Editing a minibinder against a 2OG-Fe(II) oxygenase

The site on this 2OG-Fe(II) oxygenase from Pseudomonadota mixes nonpolar side chains with polar and charged ones, mostly on β-strands. A binder has to cover the greasy surface without leaving polar groups stripped of water and unpaired. Every structure and binding effect described here was predicted by computation, and none was measured.

Target sequence: MPRADGGAPLSLDAERLAQADDDLLNLVVMNLFRPGTINLQKYFADSGAYPYWHCELHPSPEDQGESLHRVVLWTIYLNDKFREGETEFLYQRRKIVPKTGSLLIAPTAFTHTHRGNMPKGGDKYIATSWVLFRRRAAAG

Starting binder, 72 residues: MIFEDNLINDKFKEEDYDKLIEIIEEVKKEFPHINIELIDEDFKDLSEAIKVAVIDGLYEFIKKRRDELRKK

Structure prediction before any mutation:
Amino acid sequence: MPRADGGAPLSLDAERLAQADDDLLNLVVMNLFRPGTINLQKYFADSGAYPYWHCELHPSPEDQGESLHRVVLWTIYLNDKFREGETEFLYQRRKIVPKTGSLLIAPTAFTHTHRGNMPKGGDKYIATSWVLFRRRAAAG
Amino acid sequence: MIFEDNLINDKFKEEDYDKLIEIIEEVKKEFPHINIELIDEDFKDLSEAIKVAVIDGLYEFIKKRRDELRKK
């Protein structure tokens, strides 16, 4: 779809990418990706958790393919006055201990299946979202 | 990078956003030294670009939500 103001969108094809330098690659990143909706989440002390192993990249009939565009998960831990409450990665065999202000970055695919362990003795607050592929118009 | 929001927890109040802004301001002061937890080293270069976009975007998003609550 052409832009309403007459400007052509930035686009790259495989031939240009093969000859790209770092600046062009950074521009491609900015044109391929968009931020997701930010989720602010509270997990109640001693009861709140996301205990099931899951990934972010999956089909969903209710979001018109939106979840299939998720490339990267990010999470910022907004507090840490609690015990446990780790973000646990199954195949990496890592428990990421929350520390206020720390930024977690992970791929969204099933290879990075994870869960949110229950915080003990204090509520847990996070901000979390994705980086997604931009959706392309059929004519674009 | 522009964040579009769709908050799923409507229990956040103005004072919650004020607290969150203070946290993010502290995080921004430590920007080059912000702790990044990389699950996969293959994302190392992308993680720096994401760090910049996420921190600034989150700050603007939270500030916008606080300002909206103040107008009610």

The starting binder had no reliable modelled placement on the target. Each design was compared with the parent sequence, meaning the best one up to that point. All edits were to the binder.

Design 1. The loop edit p.Phe12Glu reduced predicted binding. It exchanged an aromatic ring for a carboxylate, but neither version docked reliably, so contacts could not explain the decline. The parent sequence was kept.

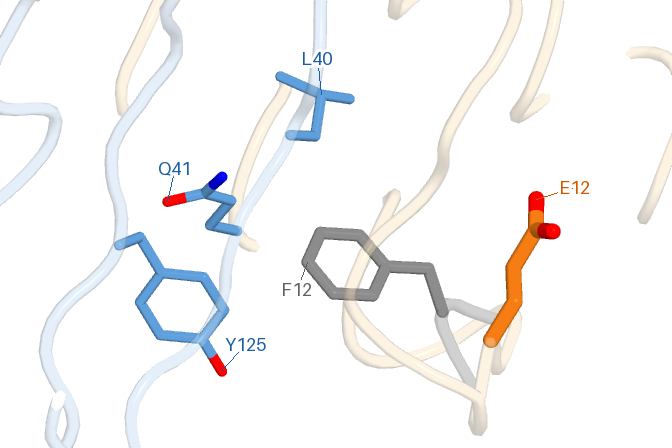
The p.Phe12Glu edit near target Leu40, Gln41 and Tyr125, with the old side chain gray, the new one orange and target residues blue. Here and below, any dashes link polar atoms that lie close in one sampled model; the description keeps to bonds found in a majority of the models.

Design 2. With p.Glu4His in a loop, p.Glu37Asp in the strand, and p.Phe43Leu and p.Leu58His in helix 2, predicted binding was reduced. The placement stayed uncertain and no edit could be singled out. All four were dropped.

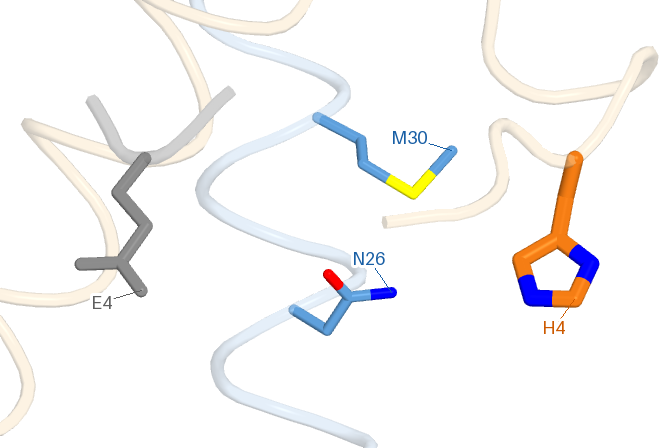
The p.Glu4His edit near target Asn26 and Met30, with the old binder overlaid on the new pose.

Design 3. Combining p.Ile2His and p.Leu7Trp in a loop, p.Leu38Glu in the strand and p.Phe43Tyr in helix 2 left predicted binding essentially unchanged. There was still no dependable interface to interpret, and the parent sequence stood.

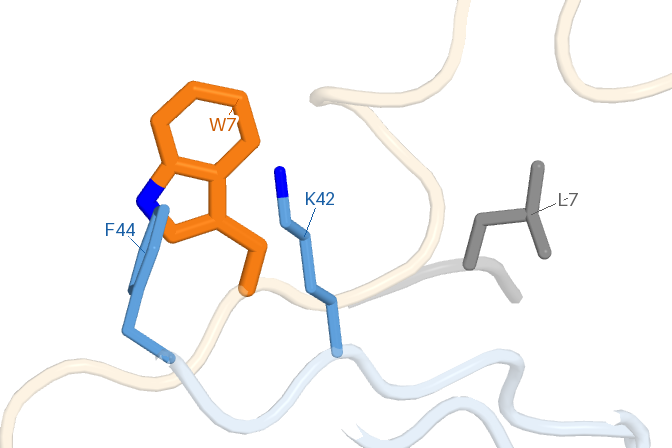
The p.Leu7Trp edit near target Lys42 and Phe44, with the old binder overlaid on the new pose.

Design 4. The pair p.Glu4Asn and p.Ser47Ala improved predicted binding. A defined pose emerged, with Ala47 of helix 2 against target Ile105, while loop residue Asn4 made no lasting contact. Alanine favors helices and suits a nonpolar neighbor better than serine does, which may have helped, although neither edit was tested alone. Both were carried forward.

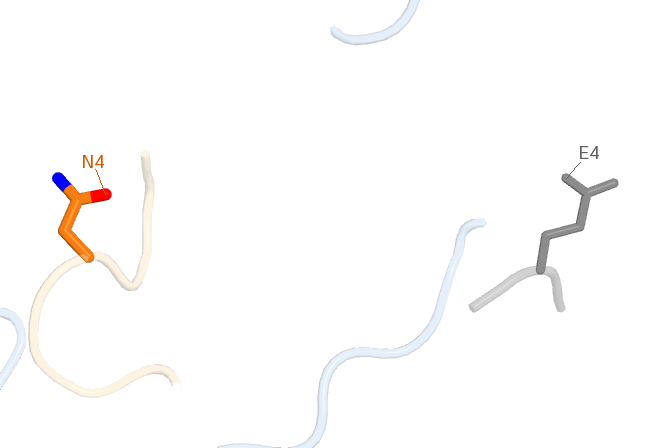
The p.Glu4Asn edit, with the old binder overlaid on the new pose and no target residue close enough to draw.

Design 5. Predicted binding was improved by p.Ile55Phe in helix 2. Isoleucine had rested against target Ile76, whereas phenylalanine held that contact and also reached target Leu103. The broader ring probably covered more of this hydrophobic patch. This became the parent sequence.

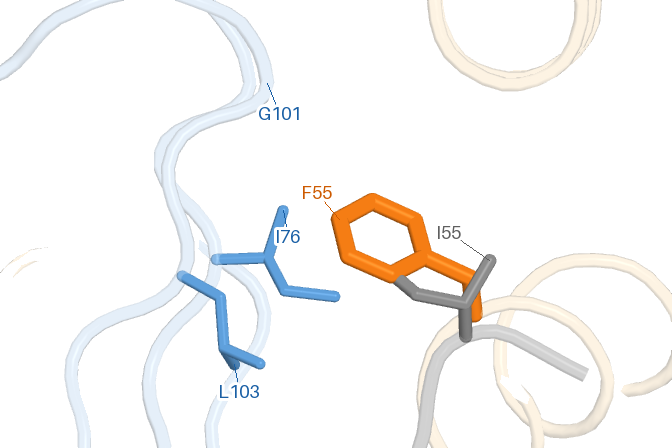
The p.Ile55Phe edit beside target Ile76, Gly101 and Leu103.

Design 6. Together, the loop edits p.Asp5Ala, p.Leu7Asp and p.Asn35Lys and the helix 1 edit p.Glu26Lys greatly reduced predicted binding. Asp5 had hydrogen-bonded to target Ser47 and the Phe44 backbone, but Ala5 only lay against target Tyr43. Asp7 still touched target Lys42, yet lost leucine's backbone bond to it and the contact with Phe44. Lys35 kept the backbone bond to target Leu103 but gave up the hydrogen bond to Ser102, and position 26 had no stable contact either way. Binder Ala47 also left target Ile105. The lost hydrogen bonds may have contributed, and the set was discarded.

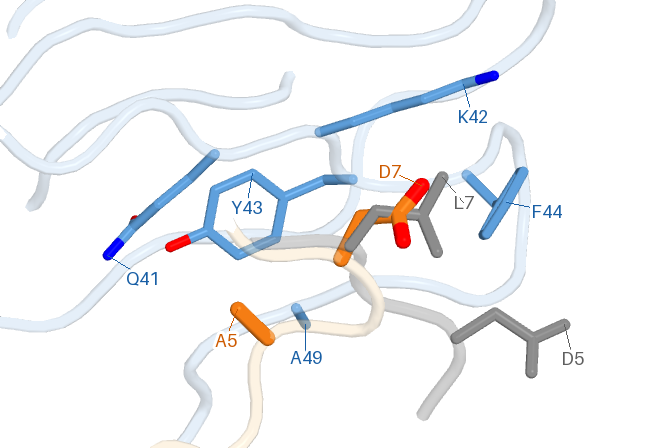
The p.Asp5Ala and p.Leu7Asp edits near target Lys42, Tyr43 and Phe44, with the old binder overlaid on the new pose.

Design 7. After p.Ala49Tyr in helix 2, predicted binding was sharply reduced. Alanine had just grazed target Asn26, and with tyrosine the binder no longer docked reliably. There may have been too little room for a ring beside the target helix. Alanine stayed.

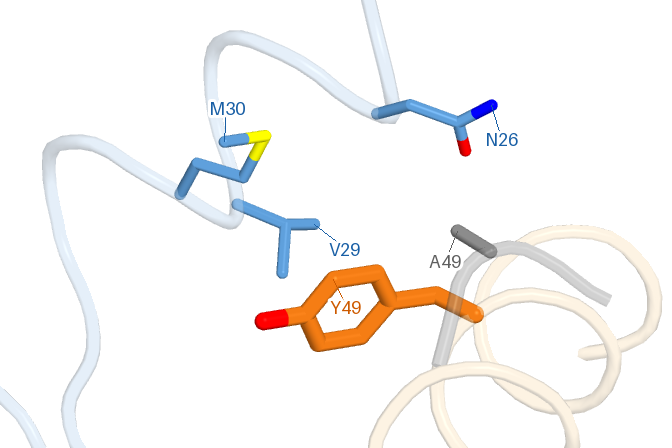
The p.Ala49Tyr edit near target Asn26, Val29 and Met30, with the variant overlaid on the earlier pose.

Design 8. A design carrying p.Leu7Asp in a loop, p.Ile23Val in helix 1, and p.Phe43Leu and p.Phe61Leu in helix 2 showed improved predicted binding. Phe43 had met only target Pro107, while Leu43 also engaged Val72, Ile105 and Ala106, perhaps because its flexible branch fitted where a flat ring could not. Position 23 shifted from target Leu78 to Thr100, Leu61 kept target Ile38 but released Leu40, and Asp7 lost its steady hold on the target. Binder Asn35 and Asp40 gained contacts with target Ser102 and Pro107, respectively. All four edits were adopted, with credit belonging to the set, since p.Leu7Asp and p.Phe43Leu had each appeared in a poorer combination.

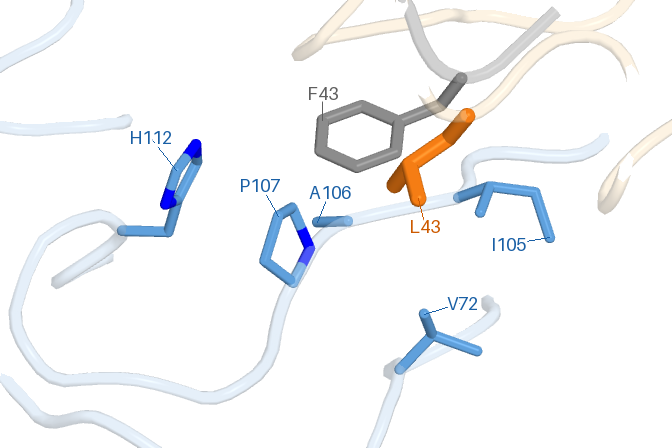
The p.Phe43Leu edit among target Val72, Ile105, Ala106 and Pro107.

Design 9. Introducing p.Leu58Phe in helix 2 strongly reduced predicted binding. Leucine had nestled among target Ile38, Ile76 and Ala127, and phenylalanine left the pose unresolved. This hollow was probably too tight for a ring, despite the matching nonpolar chemistry. The edit was dropped.

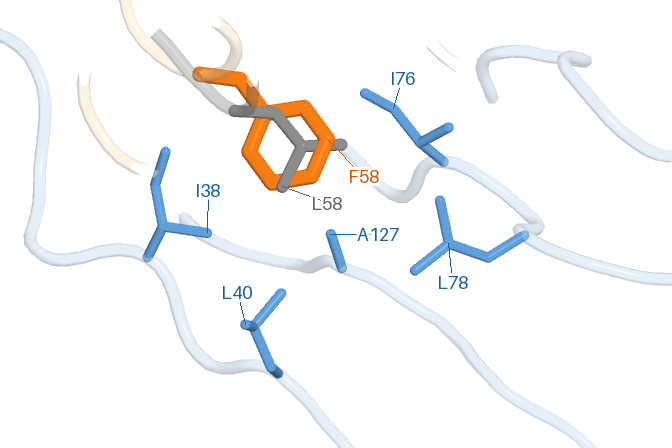
The p.Leu58Phe edit among target Ile38, Ile76 and Ala127.

Design 10. The strand edit p.Glu37Arg, with p.Leu46Ile in helix 2, reduced predicted binding by a large margin. Glu37 had formed a salt bridge to target Arg94, lain against Ile96 and Leu104, and paired its backbone with Leu103 and Ile105. Leu46 had contacted target Phe33 and Val72. The variant had no reliable placement. Repulsion between the two arginines was a plausible cause, though the β-branched isoleucine could also have fitted poorly. Neither edit was kept.

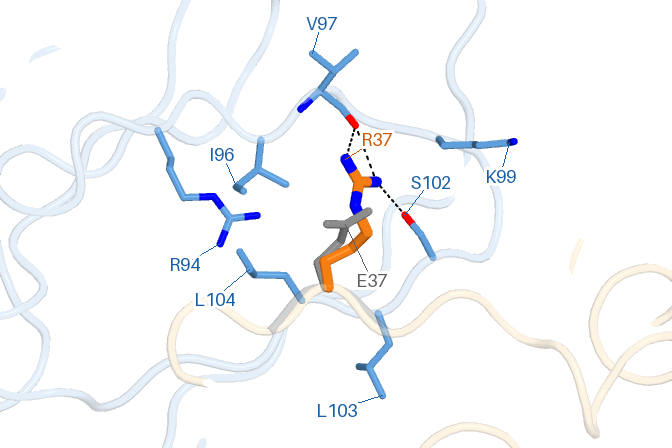
The p.Glu37Arg edit near target Arg94, Ile96, Leu103 and Leu104.

Design 11. Predicted binding was much reduced with the loop edit p.Phe12Leu. The ring had spanned target Leu40, Gln41, Lys42 and Tyr125, but leucine retained only Leu40 and Lys42. Binder Asp40 also parted from target Pro107. Nonpolar character alone seemed insufficient without the ring's reach, and phenylalanine remained.

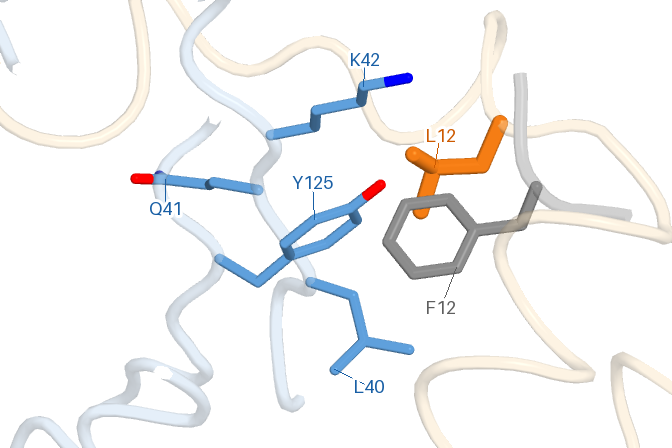
The p.Phe12Leu edit beside target Leu40, Gln41, Lys42 and Tyr125.

Design 12. The helix 2 edit p.Phe55Ser severely reduced predicted binding. Phenylalanine had bridged target Ile76 and Leu103, and with serine no convincing complex formed. A small hydroxyl side chain presumably left that greasy patch uncovered. The parent sequence was retained.

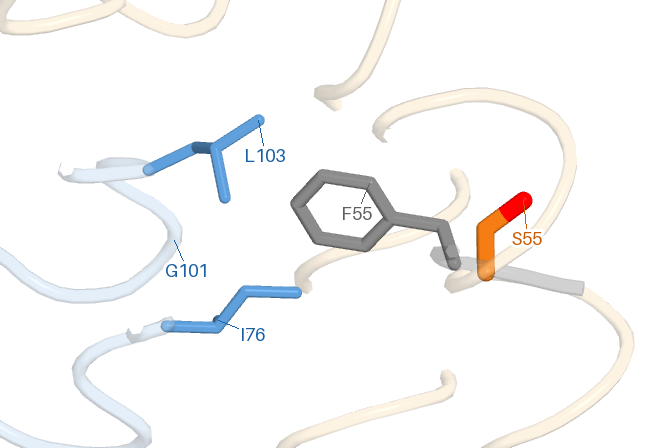
The p.Phe55Ser edit beside target Ile76, Gly101 and Leu103.

Design 13. With p.Arg65Lys in helix 2, predicted binding was greatly reduced. Arginine had only brushed target Ile38 and Leu40, and lysine kept the charge but made no persistent contact. Elsewhere, binder Asn35, Asp40 and Leu43 lost contacts with target Ser102, Pro107 and Ile105, respectively, while binder Ile39 gained target Ile96. These scattered shifts did not explain so large an effect. Arginine stayed.

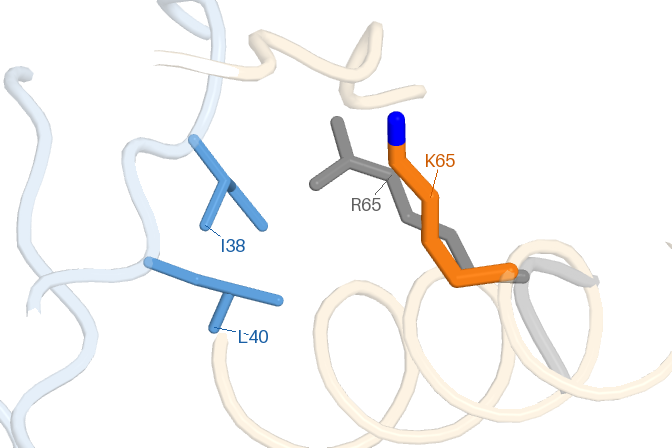
The p.Arg65Lys edit near target Ile38 and Leu40.

Design 14. Making p.Tyr17Lys in helix 1 left predicted binding heavily reduced. Tyrosine had made only glancing contact with target Leu40, yet the lysine variant lacked a dependable pose. The ring may have supported the binder's own fold, which interface contacts would not reveal. The edit was set aside.

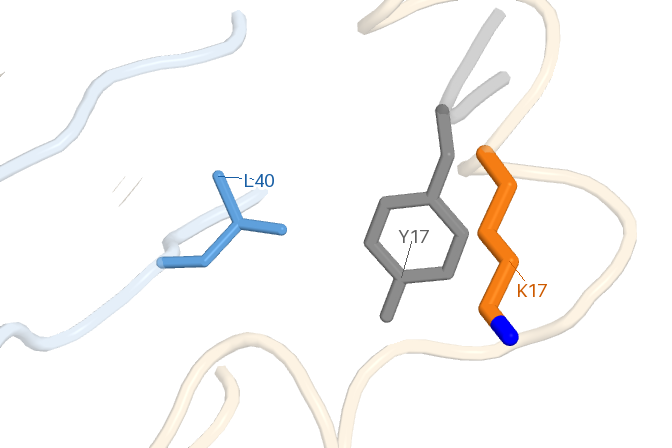
The p.Tyr17Lys edit near target Leu40.

Design 15. Pairing p.Leu43Asp with p.Phe55Gln, both in helix 2, sharply reduced predicted binding. Leu43 had covered target Val72, Ile105, Ala106 and Pro107, and Phe55 had covered target Ile76 and Leu103. The new design did not settle into place, probably because burying polar groups against these surfaces costs hydration and offers little in return. The two effects could not be separated, and both edits were discarded.

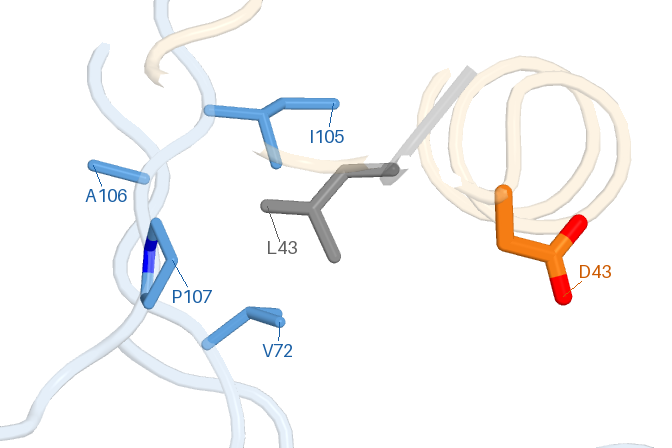
The p.Leu43Asp edit among target Val72, Ile105, Ala106 and Pro107.

Design 16. Predicted binding was improved with p.Leu20Met in helix 1. Leucine had touched only target Leu78, while methionine added Leu40 and Tyr125. Its longer, unbranched chain apparently reached further across the nonpolar surface, outweighing a lost hydrogen bond between binder Asn35 and target Ser102. This became the parent sequence.

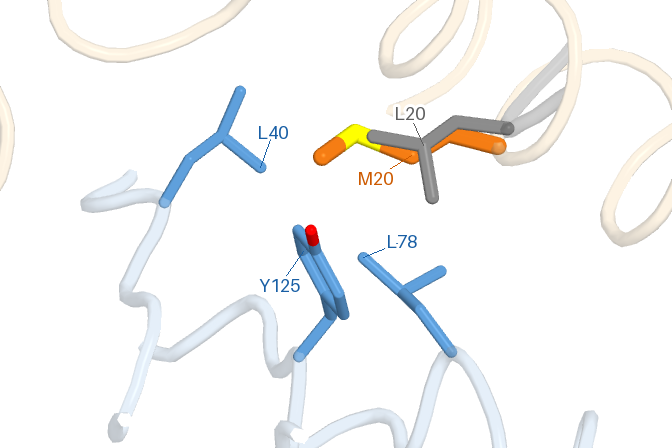
The p.Leu20Met edit among target Leu40, Leu78 and Tyr125.

Design 17. Under p.Leu58Val in helix 2, predicted binding was about unchanged. Valine kept target Ile38, Ile76 and Ala127 and added Trp74. Binder Ile24, Phe55 and Leu61 gained contacts, while binder Met20 lost target Leu40 and binder Ile50 lost target Ile105. The interface seemed to resettle around the smaller aliphatic residue without net benefit, so leucine was kept.

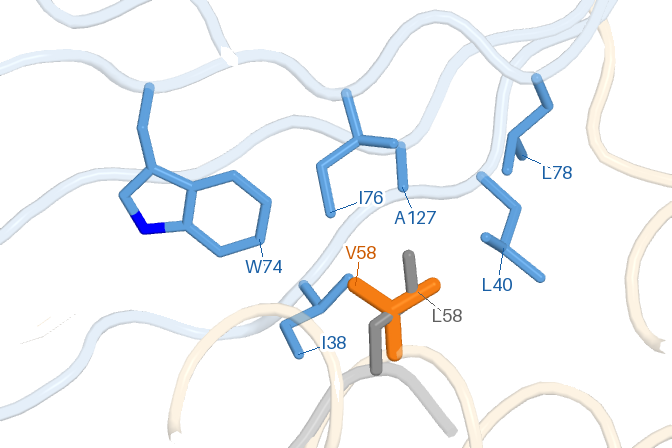
The p.Leu58Val edit among target Ile38, Trp74, Ile76 and Ala127.

Design 18. The loop edits p.Ile34Val and p.Ile39Leu left predicted binding roughly unchanged. Position 34 stayed peripheral, skimming target Leu103 and now Gly101. Leu39 retained target Phe89, Gln92, Arg94 and Ala106, added Leu104 and a backbone bond to Ile105, and met His112 through a backbone hydrogen bond instead of side-chain packing. Binder Leu43, Leu46 and Val54 each lost a nonpolar contact, which may have offset the gains. Neither edit was carried forward.

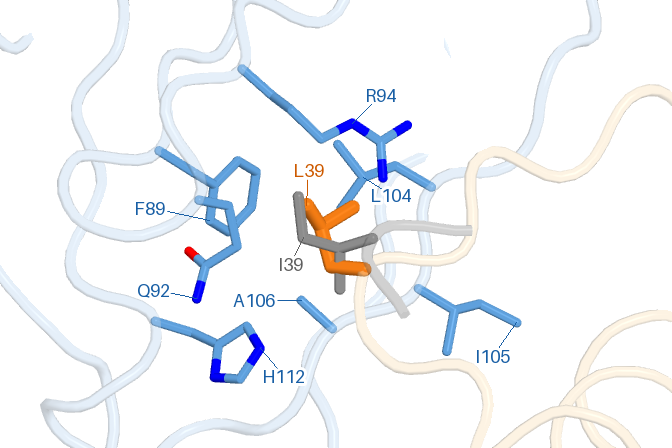
The p.Ile39Leu edit near target Phe89, Gln92, Arg94, Ile105 and His112.

Design 16 was the best overall, with a confidently modelled interface and predicted binding far improved over the start. It carried p.Glu4Asn, p.Leu7Asp, p.Leu20Met, p.Ile23Val, p.Phe43Leu, p.Ser47Ala, p.Ile55Phe and p.Phe61Leu.

Final binder: MIFNDNDINDKFKEEDYDKMIEVIEEVKKEFPHINIELIDEDLKDLAEAIKVAVFDGLYELIKKRRDELRKK

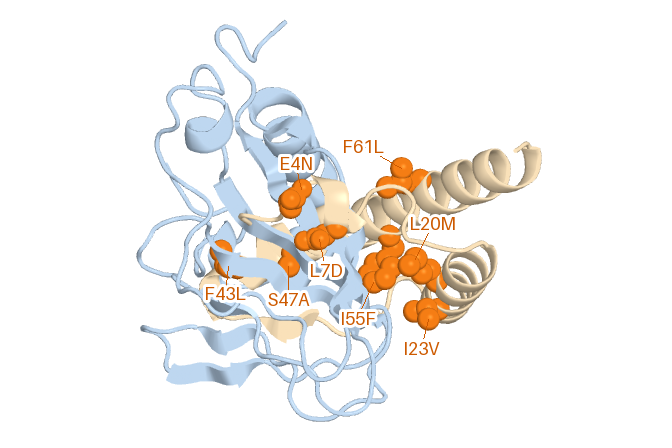
The final complex, with the target pale blue, the binder pale orange and side chains that differ from the start as orange spheres.

The predictions favored nonpolar side chains sized to each patch of this target. In binder helix 2, that meant an aromatic ring at 55 over target Ile76 and Leu103, leucine or valine at 58 among target Ile38, Ile76 and Ala127, and a small residue at 49. Binder Leu43 and Ala47 covered target Ile105, although both arrived with other edits. Around target Leu40 and Tyr125, the models preferred phenylalanine at binder position 12 and methionine at 20. Binder Asn35 and Glu37 supplied backbone pairing with the target's Leu103–Ile105 strand, and either isoleucine or leucine seemed to suit 39.

The predictions argued against rings at binder positions 49 and 58, smaller or polar residues at 12 and 55 and, less certainly, charge at 43 or a positive residue at 37, near target Arg94. They also favored keeping binder Tyr17 and Arg65, whose slight contacts understated the computed cost of replacing them with lysine.